Side-chain replacements in a minibinder against a HEPN domain protein

The target was a HEPN domain protein from Gammaproteobacteria.

Target sequence: MEVKILVNSDKDIGENLKLATALAKENKFKESIELLKITLEKIFLSGISYPSSTHVKILPYMQKAGQYIEIESFCENYLIPNGQEKVKSSFSHKCLEIQQAFCSLHVSDIYNKMALCAKREKAISDESKFEEFSKKYRAEYEELIEQGEKVEKEKRYKRLINRHGRGSK

Starting binder sequence: MPEEPGVRLRLDIDGEDNAVSLRFVGGDPSNMSEEAQELYQRLYRLMEEINAAVDERLDEKEDAEEEGEEEEEE

Structure prediction before any mutation:
Amino acid sequence: MEVKILVNSDKDIGENLKLATALAKENKFKESIELLKITLEKIFLSGISYPSSTHVKILPYMQKAGQYIEIESFCENYLIPNGQEKVKSSFSHKCLEIQQAFCSLHVSDIYNKMALCAKREKAISDESKFEEFSKKYRAEYEELIEQGEKVEKEKRYKRLINRHGRGSK
Amino acid sequence: MPEEPGVRLRLDIDGEDNAVSLRFVGGDPSNMSEEAQELYQRLYRLMEEINAAVDERLDEKEDAEEEGEEEEEE
């Protein structure tokens, strides 16, 4: 027996995201947060790559619900580890540099939204800290993606040579 | 599995979400050709760029509306 909340399907995820937005528009932030926690579990188990903006949708709602103090721990202990795992799975055939590049991009986006929440909370020290982390991971992404594309290009070239049997071996 | 293997770009423009998502049909990226994997990577970058820009605009709009309708901490 499966309850509605435990069903892993693309349709349920999309419907839950729409409902979470509707709840937040009615200022039912705690209800929206609970739905989004369930929905995030489904996203992490799915074969669908949702953008970072979907993963972090919960954070402004947490801030509005008076749960700002919980945001940093939630991101560092739940969103970041699970998001990195999903990114690595999506790029499991790519070199480590590509996997790490997209992991860094994802982490950068999480810290960017944490900075927004800190700004709205008027936590100036936290805002500055999260902005610096976001910039650090964005820079790491830009460096790693360039490196990783070079590695992948070399791998493709070597595979092409081997498939054609090397004309002068 | 209910669908053909491949990559599906899903545009989920639902009022305020305006989300773009990317889907591996068939579940496992390892079952895709090298060309499809490269396409997925490029689409993934585009997906993140579009959604980050849309999300930033929505955040700015929310901040402007809050300042115009009610003042927090004033």
């Amino acid at each position: 027996m499966e309850v509605k909340i435990l069903v892993n399907s693309d349709k349920d995820i999309g419907e839950n995201l729409k409902l979470a937005t509707a709840l937040a528009k009615e200022n039912k932030f705690k209800e929206s947060i609970e739905l989004l926690k369930i929905t995030l579990e489904k996203i992490f188990l799915s074969g669908i790559s949702y953008p970072s903006s979907t993963h972090v949708k919960i954070l402004p709602y947490m801030q509005k619900a008076g749960q700002y103090i919980e945001i940093e721990s939630f991101c560092e202990n739940y969103l970041i580890p699970n998001g990195q795992e999903k990114v690595k799975s999506s790029f499991s055939h790519k070199c480590l540099e590509i996997q790490q590049a997209f992991c860094s991009l994802h982490v950068s986006d999480i810290y960017n939204k944490m900075a927004l929440c800190a700004k709205r909370e008027k936590a100036i020290s936290d805002e500055s800290k999260f902005e610096e982390f976001s910039k650090k991971y964005r820079a790491e992404y830009e460096e790693l993606i360039e490196q990783g594309e070079k590695v992948e290009k070399e791998k493709r070239y070597k595979r092409l040579i081997n498939r054609h049997g090397r004309g002068s071996k | 599995m209910p669908e053909e293997p491949g990559v599906r770009l899903r545009l989920d423009i639902d009022g305020e979400d305006n989300a773009v998502s990317l889907r591996f049909v068939g579940g496992d990226p390892s079952n895709m050709s090298e060309e499809a994997q490269e396409l997925y990577q490029r689409l993934y970058r585009l997906m993140e760029e579009i959604n980050a820009a849309v999300d930033e605009r929505l955040d700015e709009k929310e901040d402007a509306e809050e300042e115009g309708e009610e003042e927090e901490e004033e």

All structures and outcomes here were computed, with each effect judged by comparing predicted interfaces, and nothing was measured.

The first design combined Gln37→Met and Tyr44→Gln in the binder's helix, and the predicted outcome was a large loss of binding. Gln37 had rested against target His93, and the Tyr44 ring against target Ser49, Phe91 and Phe102. The variant could not be placed reliably on the target. Removing a ring from an aromatic patch was a plausible cause, though the two replacements were not separated.

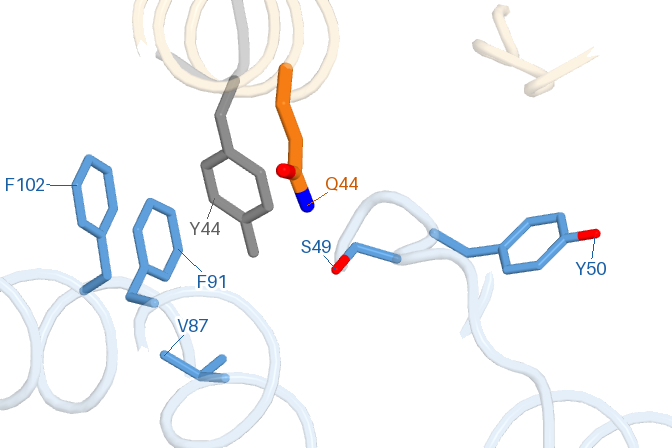
Tyr44→Gln near target Ser49, Phe91 and Phe102, with the old side chain gray, the new one orange and target residues blue. In every panel, a dashed line is a polar contact in that particular model; the text goes by what most predictions agree on, which may be fewer bonds.

With Arg10→Tyr in the first strand and Leu22→Asn in the second, affinity was estimated to be lower than that of the running best, still the starting design. Position 10 only grazed target Asp10 either way, and Asn22 kept the backbone hydrogen bond to target Ser49. However, binder Tyr40, Tyr44 and Met47 all lost contact with that serine, suggesting that the leucine had helped seat the helix beside the strand.

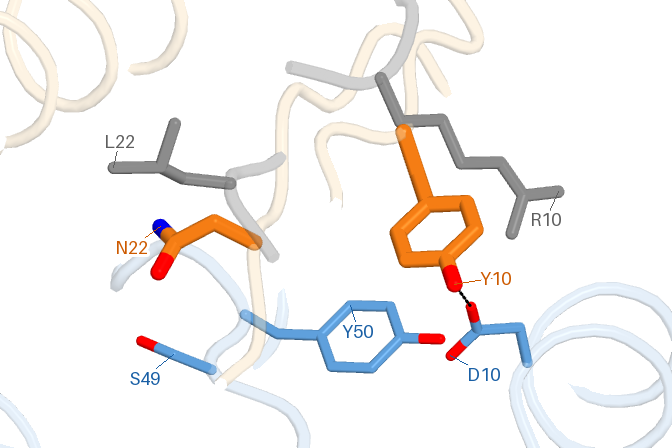
Leu22→Asn and Arg10→Tyr with target Asp10, Ser49 and Tyr50.

In silico, Asp59→Glu in the helix and Glu73→Asp in the tail lowered affinity. Glu59 preserved the salt bridge to target Lys113 and the contact with Leu116, but the backbone hydrogen bond to target Arg120 disappeared. Position 73 had no lasting partner in either form, so the longer acid at 59 seemed the likelier problem.

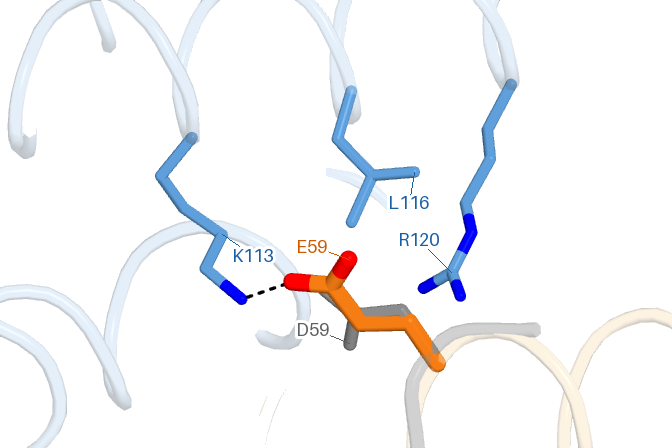
Asp59→Glu with target Lys113, Leu116 and Arg120.

The modelled outcome of Phe24→Thr in the second strand and Pro29→Ser in the following loop was no real change in binding, and neither was kept. Both side chains at 24 merely brushed target Gly47. The loop exchanged a backbone hydrogen bond to target His93 for a bond from Ser29 to the backbone of target Ser90, perhaps an even trade.

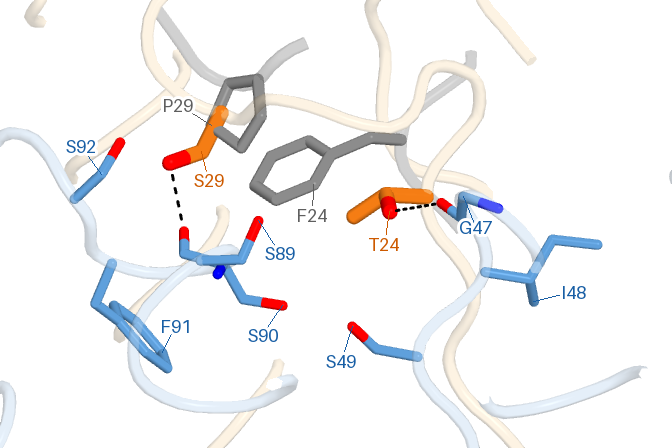
Pro29→Ser and Phe24→Thr with target Gly47, Ser90 and Phe91.

The variant carrying Asp17→Glu in the second strand and Asp63→Pro in the helix had a lower estimated affinity than the running best. Asp17 had hydrogen-bonded to target Thr21 and paired with target Lys57, whereas Glu17 hardly reached Thr21. Pro63 gave up a salt bridge to target Arg120, and proline also tends to disrupt helices. The binder shifted, and its Glu66 parted from target Lys64. Either replacement could have been responsible.

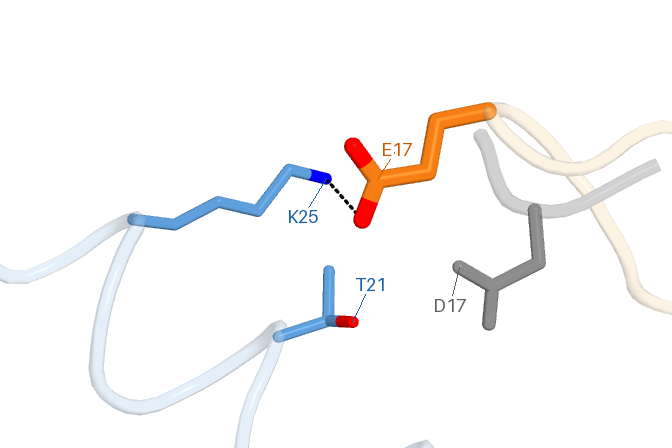
Asp17→Glu with target Thr21 and Lys25, the old binder overlaid on the new pose.

Glu38→Pro and Arg45→Ile, both helical, reduced affinity in silico. Arg45 had lain against target Phe102 while hydrogen-bonding to Tyr141 and forming a salt bridge with Glu149. Isoleucine retained only the Phe102 contact. Position 38 stayed peripheral, near target Lys94, but a proline there may have added helical strain.

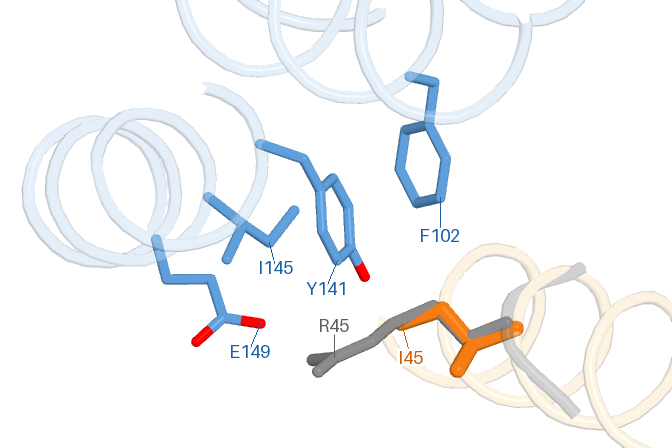
Arg45→Ile with target Phe102, Tyr141 and Glu149.

The predicted outcome of Arg45→Trp alone was a loss of binding. Tryptophan kept both the contact with target Phe102 and the hydrogen bond to Tyr141, but could not form the salt bridge to Glu149. A new bridge from binder Glu49 to target Arg138 did not compensate. Both replacements at 45 had removed the positive charge, which suggested that it mattered.

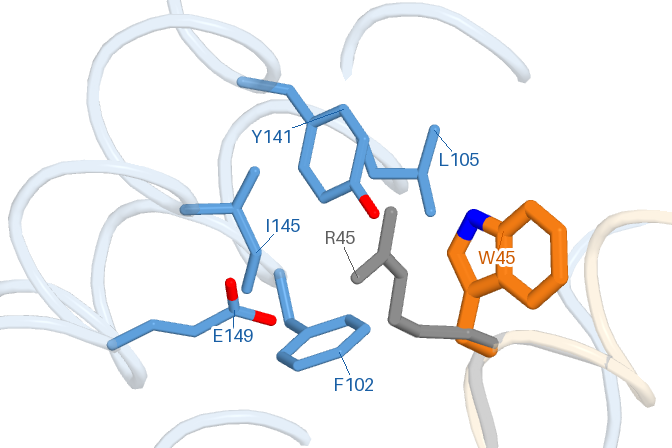
Arg45→Trp with target Phe102, Tyr141 and Glu149.

For Gln41→Tyr with Asp55→Glu, also in the helix, estimated affinity fell below that of the running best. Gln41 had nestled among target Phe91, Ile98 and Phe102 and hydrogen-bonded to Lys94. Tyrosine reached further, to target Ile145, and bonded to Glu149 instead, while binder Arg45 lost its bond to target Tyr141. Glu55 kept the aspartate's partners, target Ser53 and Lys113. The ring may therefore have disturbed a well-fitted polar network despite touching more residues.

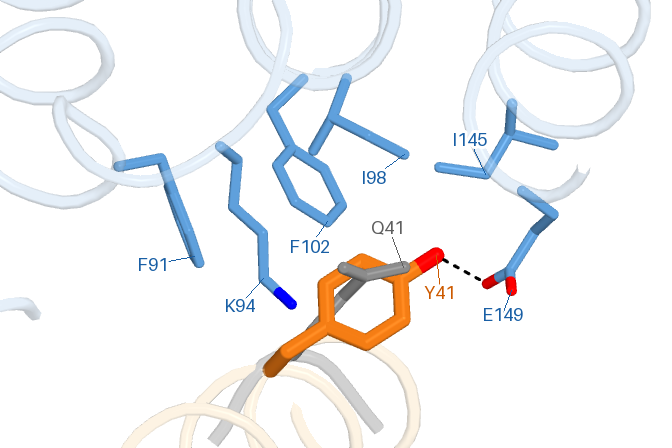
Gln41→Tyr with target Phe91, Lys94, Ile98, Phe102 and Glu149.

In silico, Asn51→Gln left affinity essentially unaltered, and it was not carried forward. Either amide sat against target Pro51, so this helical position apparently had room for an extra methylene but no use for it.

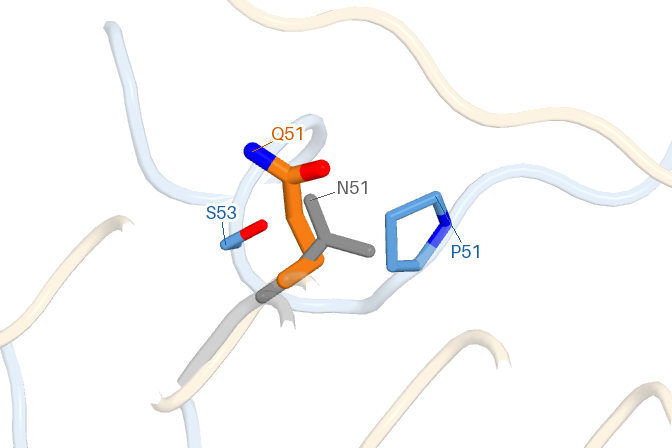
Asn51→Gln with target Pro51 and Ser53.

The computed outcome of Ser30→Glu in the loop and Tyr40→Phe in the helix was a gain in binding, and this design became the running best. Without its hydroxyl, residue 40 lost the hydrogen bond to target Ser49, but the ring now lay against Ser90 as well as Phe91. Glu30 stayed against target His93, though the backbone hydrogen bond was gone, and binder Pro29 now also leaned on that histidine. Closer packing may have outweighed the lost bonds, but neither replacement could be credited alone.

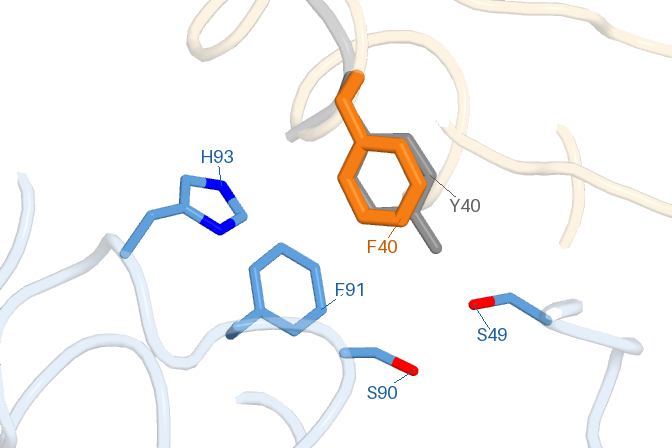
Tyr40→Phe with target Ser49, Ser90, Phe91 and His93.

When Gln41→Tyr was paired with Met47→Ile in the helix, affinity was estimated to be far below that of the new running best. Tyr41 again swapped the hydrogen bond to target Lys94 for one to Glu149, and this time also left Phe91. Met47 had spanned target Ser49, Tyr50 and Pro51, whereas Ile47 made no persistent contact. Binder Val20 also came away from target Pro51. A short, branched side chain probably could not substitute for methionine's reach, although the tyrosine may have shared the blame.

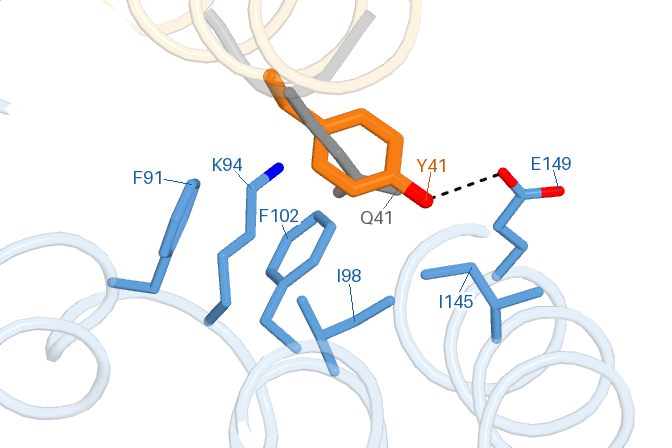
Gln41→Tyr with target Lys94, Ile98, Phe102, Ile145 and Glu149.

In silico, Asp12→Tyr in the first strand and Pro29→Tyr in the loop lowered affinity sharply. Asp12 had just reached target Lys18, and Tyr12 found no stable partner. Tyr29 kept the contact with target His93 and added a backbone hydrogen bond. Yet binder Val20, Ser21 and Arg23 lost their contacts with target Pro51, Asp10 and Ile48, respectively. The second strand seemed to have loosened, though the local contacts did not explain why.

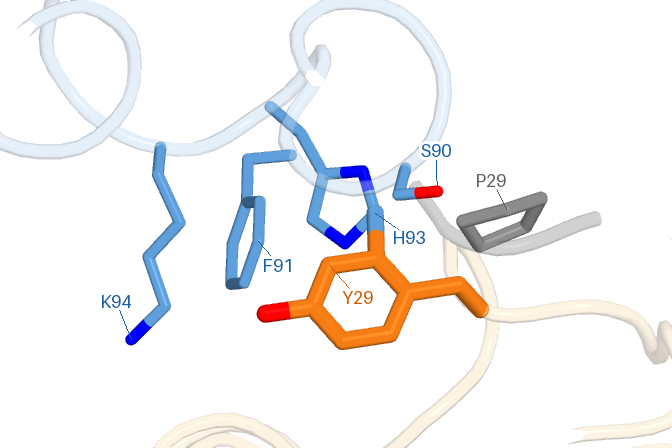
Pro29→Tyr with target Ser90, Phe91, His93 and Lys94.

The predicted outcome of Ala19→Tyr and Val20→Met, neighbors in the second strand, was a gain in binding, and both entered the running best. Ala19 had made no regular contact, whereas the tyrosine lay against Gly14 in a target helix, where the absent side chain leaves space for a ring. Met20 only skimmed target Ser49, Tyr50 and Pro51, in place of valine's firmer contact with Pro51. The tyrosine looked the likelier contributor, but it was never tested alone.

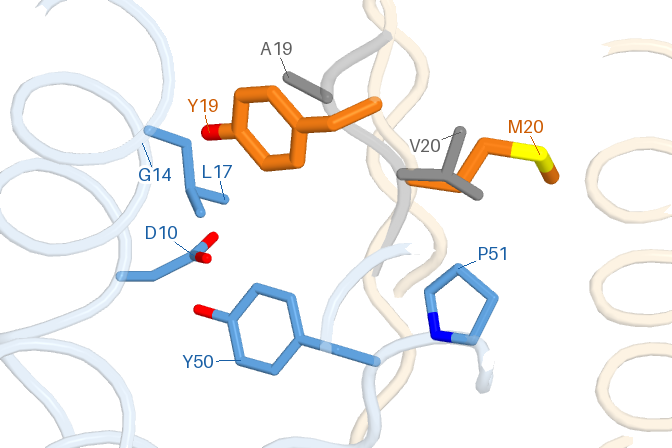
Ala19→Tyr and Val20→Met with target Gly14, Leu17, Tyr50 and Pro51.

The variant with Phe24→Ser in the strand and Glu48→Gln in the helix had a lower estimated affinity than the running best. Phe24 by now rested against target His93, a contact serine could not keep. Gln48 preserved the packing with target Pro51 and Leu105 and the hydrogen bonds to Ser52, while removing a like charge near target Asp109. Since that looked harmless, suspicion fell on the missing ring, which had been dispensable earlier when it was not engaging His93.

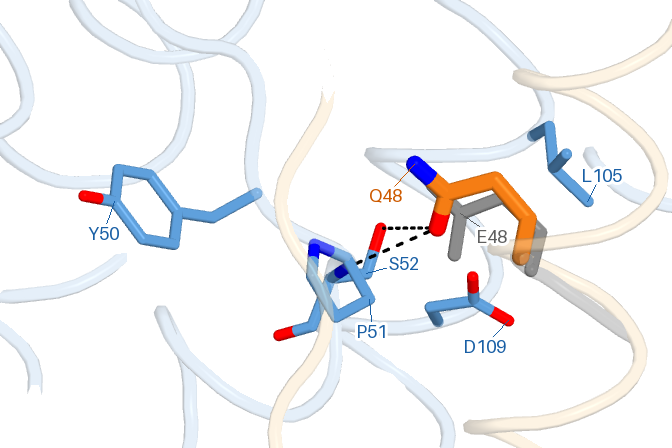
Glu48→Gln with target Pro51, Ser52, Leu105 and Asp109.

In silico, Leu22→Phe in the strand and Glu66→Asp in the helix weakened binding greatly. Phe22 kept the backbone hydrogen bond to target Ser49 and added packing there, and Asp66 still paired with target Lys64. Elsewhere, binder Ser21 lost its hydrogen bond to target Asp10, and binder Asp63 its salt bridge to target Lys119. These changes hardly explained so large a drop, though together with the earlier asparagine they hinted that position 22 needed leucine's particular shape.

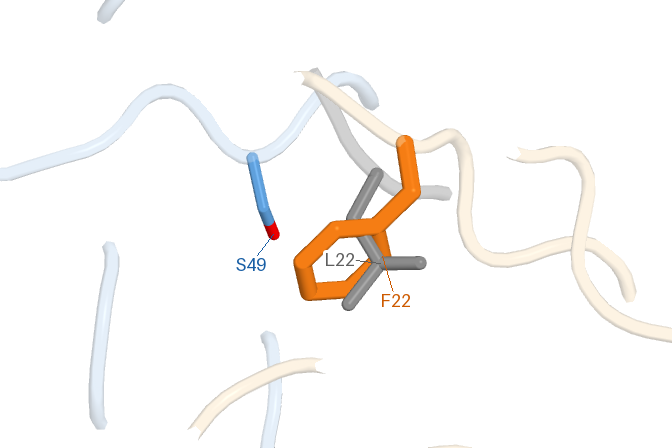
Leu22→Phe with target Ser49.

The modelled outcome of Asn18→Leu alone, in the second strand, was a gain in binding, making this the running best. Neither side chain had a consistent target contact. Binder Asp17 gained a salt bridge to target Lys25, while binder Met47 lost contact with target Ser49. The effect was presumably indirect, perhaps because leucine suits a strand better than asparagine does.

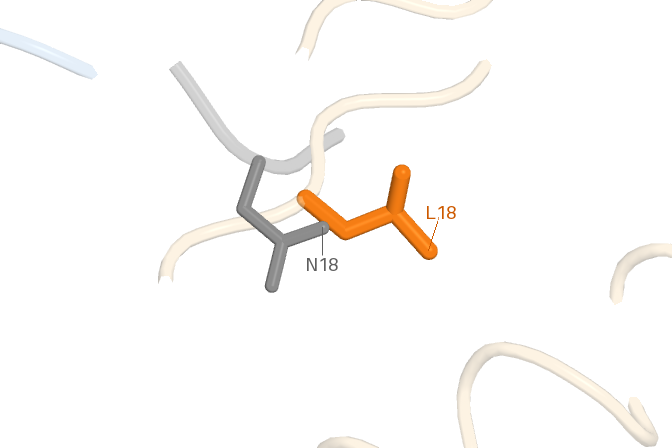
Asn18→Leu, with no target residue near enough to be drawn.

With Pro29→Gly in the loop, estimated affinity stayed close to that of the running best, and the proline was retained. Glycine gave up most of the contact with target His93, while binder Gln41 gained a hydrogen bond to target Glu149. As with serine, a small residue appeared tolerable here.

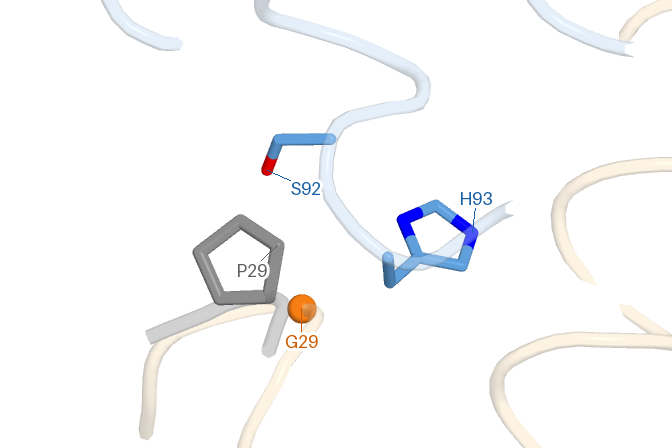
Pro29→Gly with target Ser92 and His93.

In silico, Arg23→Gln in the second strand did not appreciably alter affinity, and it was not adopted. Both side chains lay against target Ile48, suggesting that this contact relied on the aliphatic stem and had little need of the charge.

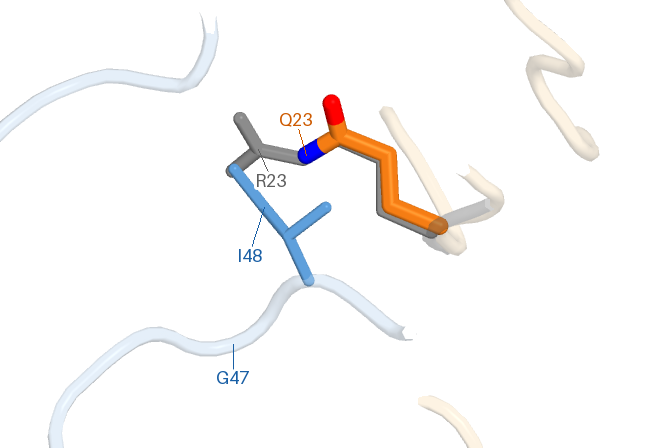
Arg23→Gln with target Gly47 and Ile48.

The best design overall carried Asn18→Leu, Ala19→Tyr, Val20→Met, Ser30→Glu and Tyr40→Phe. It was predicted to bind far better than the starting design, with a confidently modelled interface.

Final binder sequence: MPEEPGVRLRLDIDGEDLYMSLRFVGGDPENMSEEAQELFQRLYRLMEEINAAVDERLDEKEDAEEEGEEEEEE

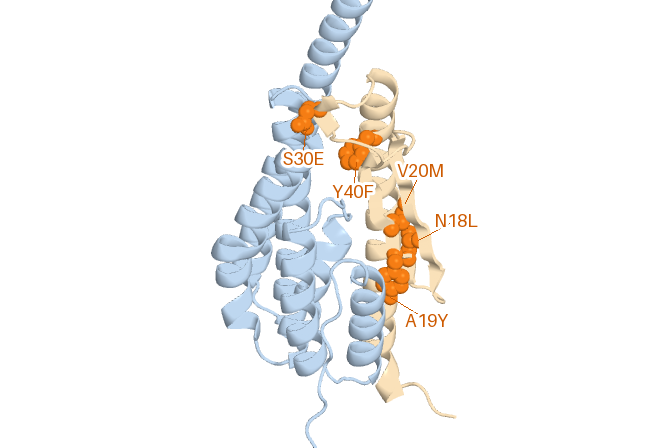
The whole final complex, with the target pale blue, the binder pale orange and side chains differing from the start as orange spheres.

Taken together, the predictions favored a binder that gripped the target's Ile48–Pro51 loop with both strand and helix. That meant Leu22 with its backbone bonded to target Ser49, and a long, flexible Met47 over target Tyr50 and Pro51. Along the strand they favored leucine at 18 and the Tyr19–Met20 pair, whose tyrosine finally lay against target Leu17 and Lys18 and hydrogen-bonded to Thr21. Around target Phe91, His93 and Phe102, they favored rings at binder positions 24, 40 and 44, with Phe40 accompanied by Glu30. Beside these belonged a slender Gln41 bonding to target Lys94 and a positive Arg45 reaching target Glu149. The best design also kept acids at 55, 59, 62, 63 and 66, facing target Lys113, Arg120 and Lys64.

Binder positions 23 and 51 tolerated glutamine, and 29 tolerated small residues. The predictions argued against removing the charge at 45 and, less certainly because these came in pairs, against helical prolines, tyrosine at 12, 29 or 41, isoleucine at 47, replacing Leu22 or Tyr44, and changing the length of the acids that met the target.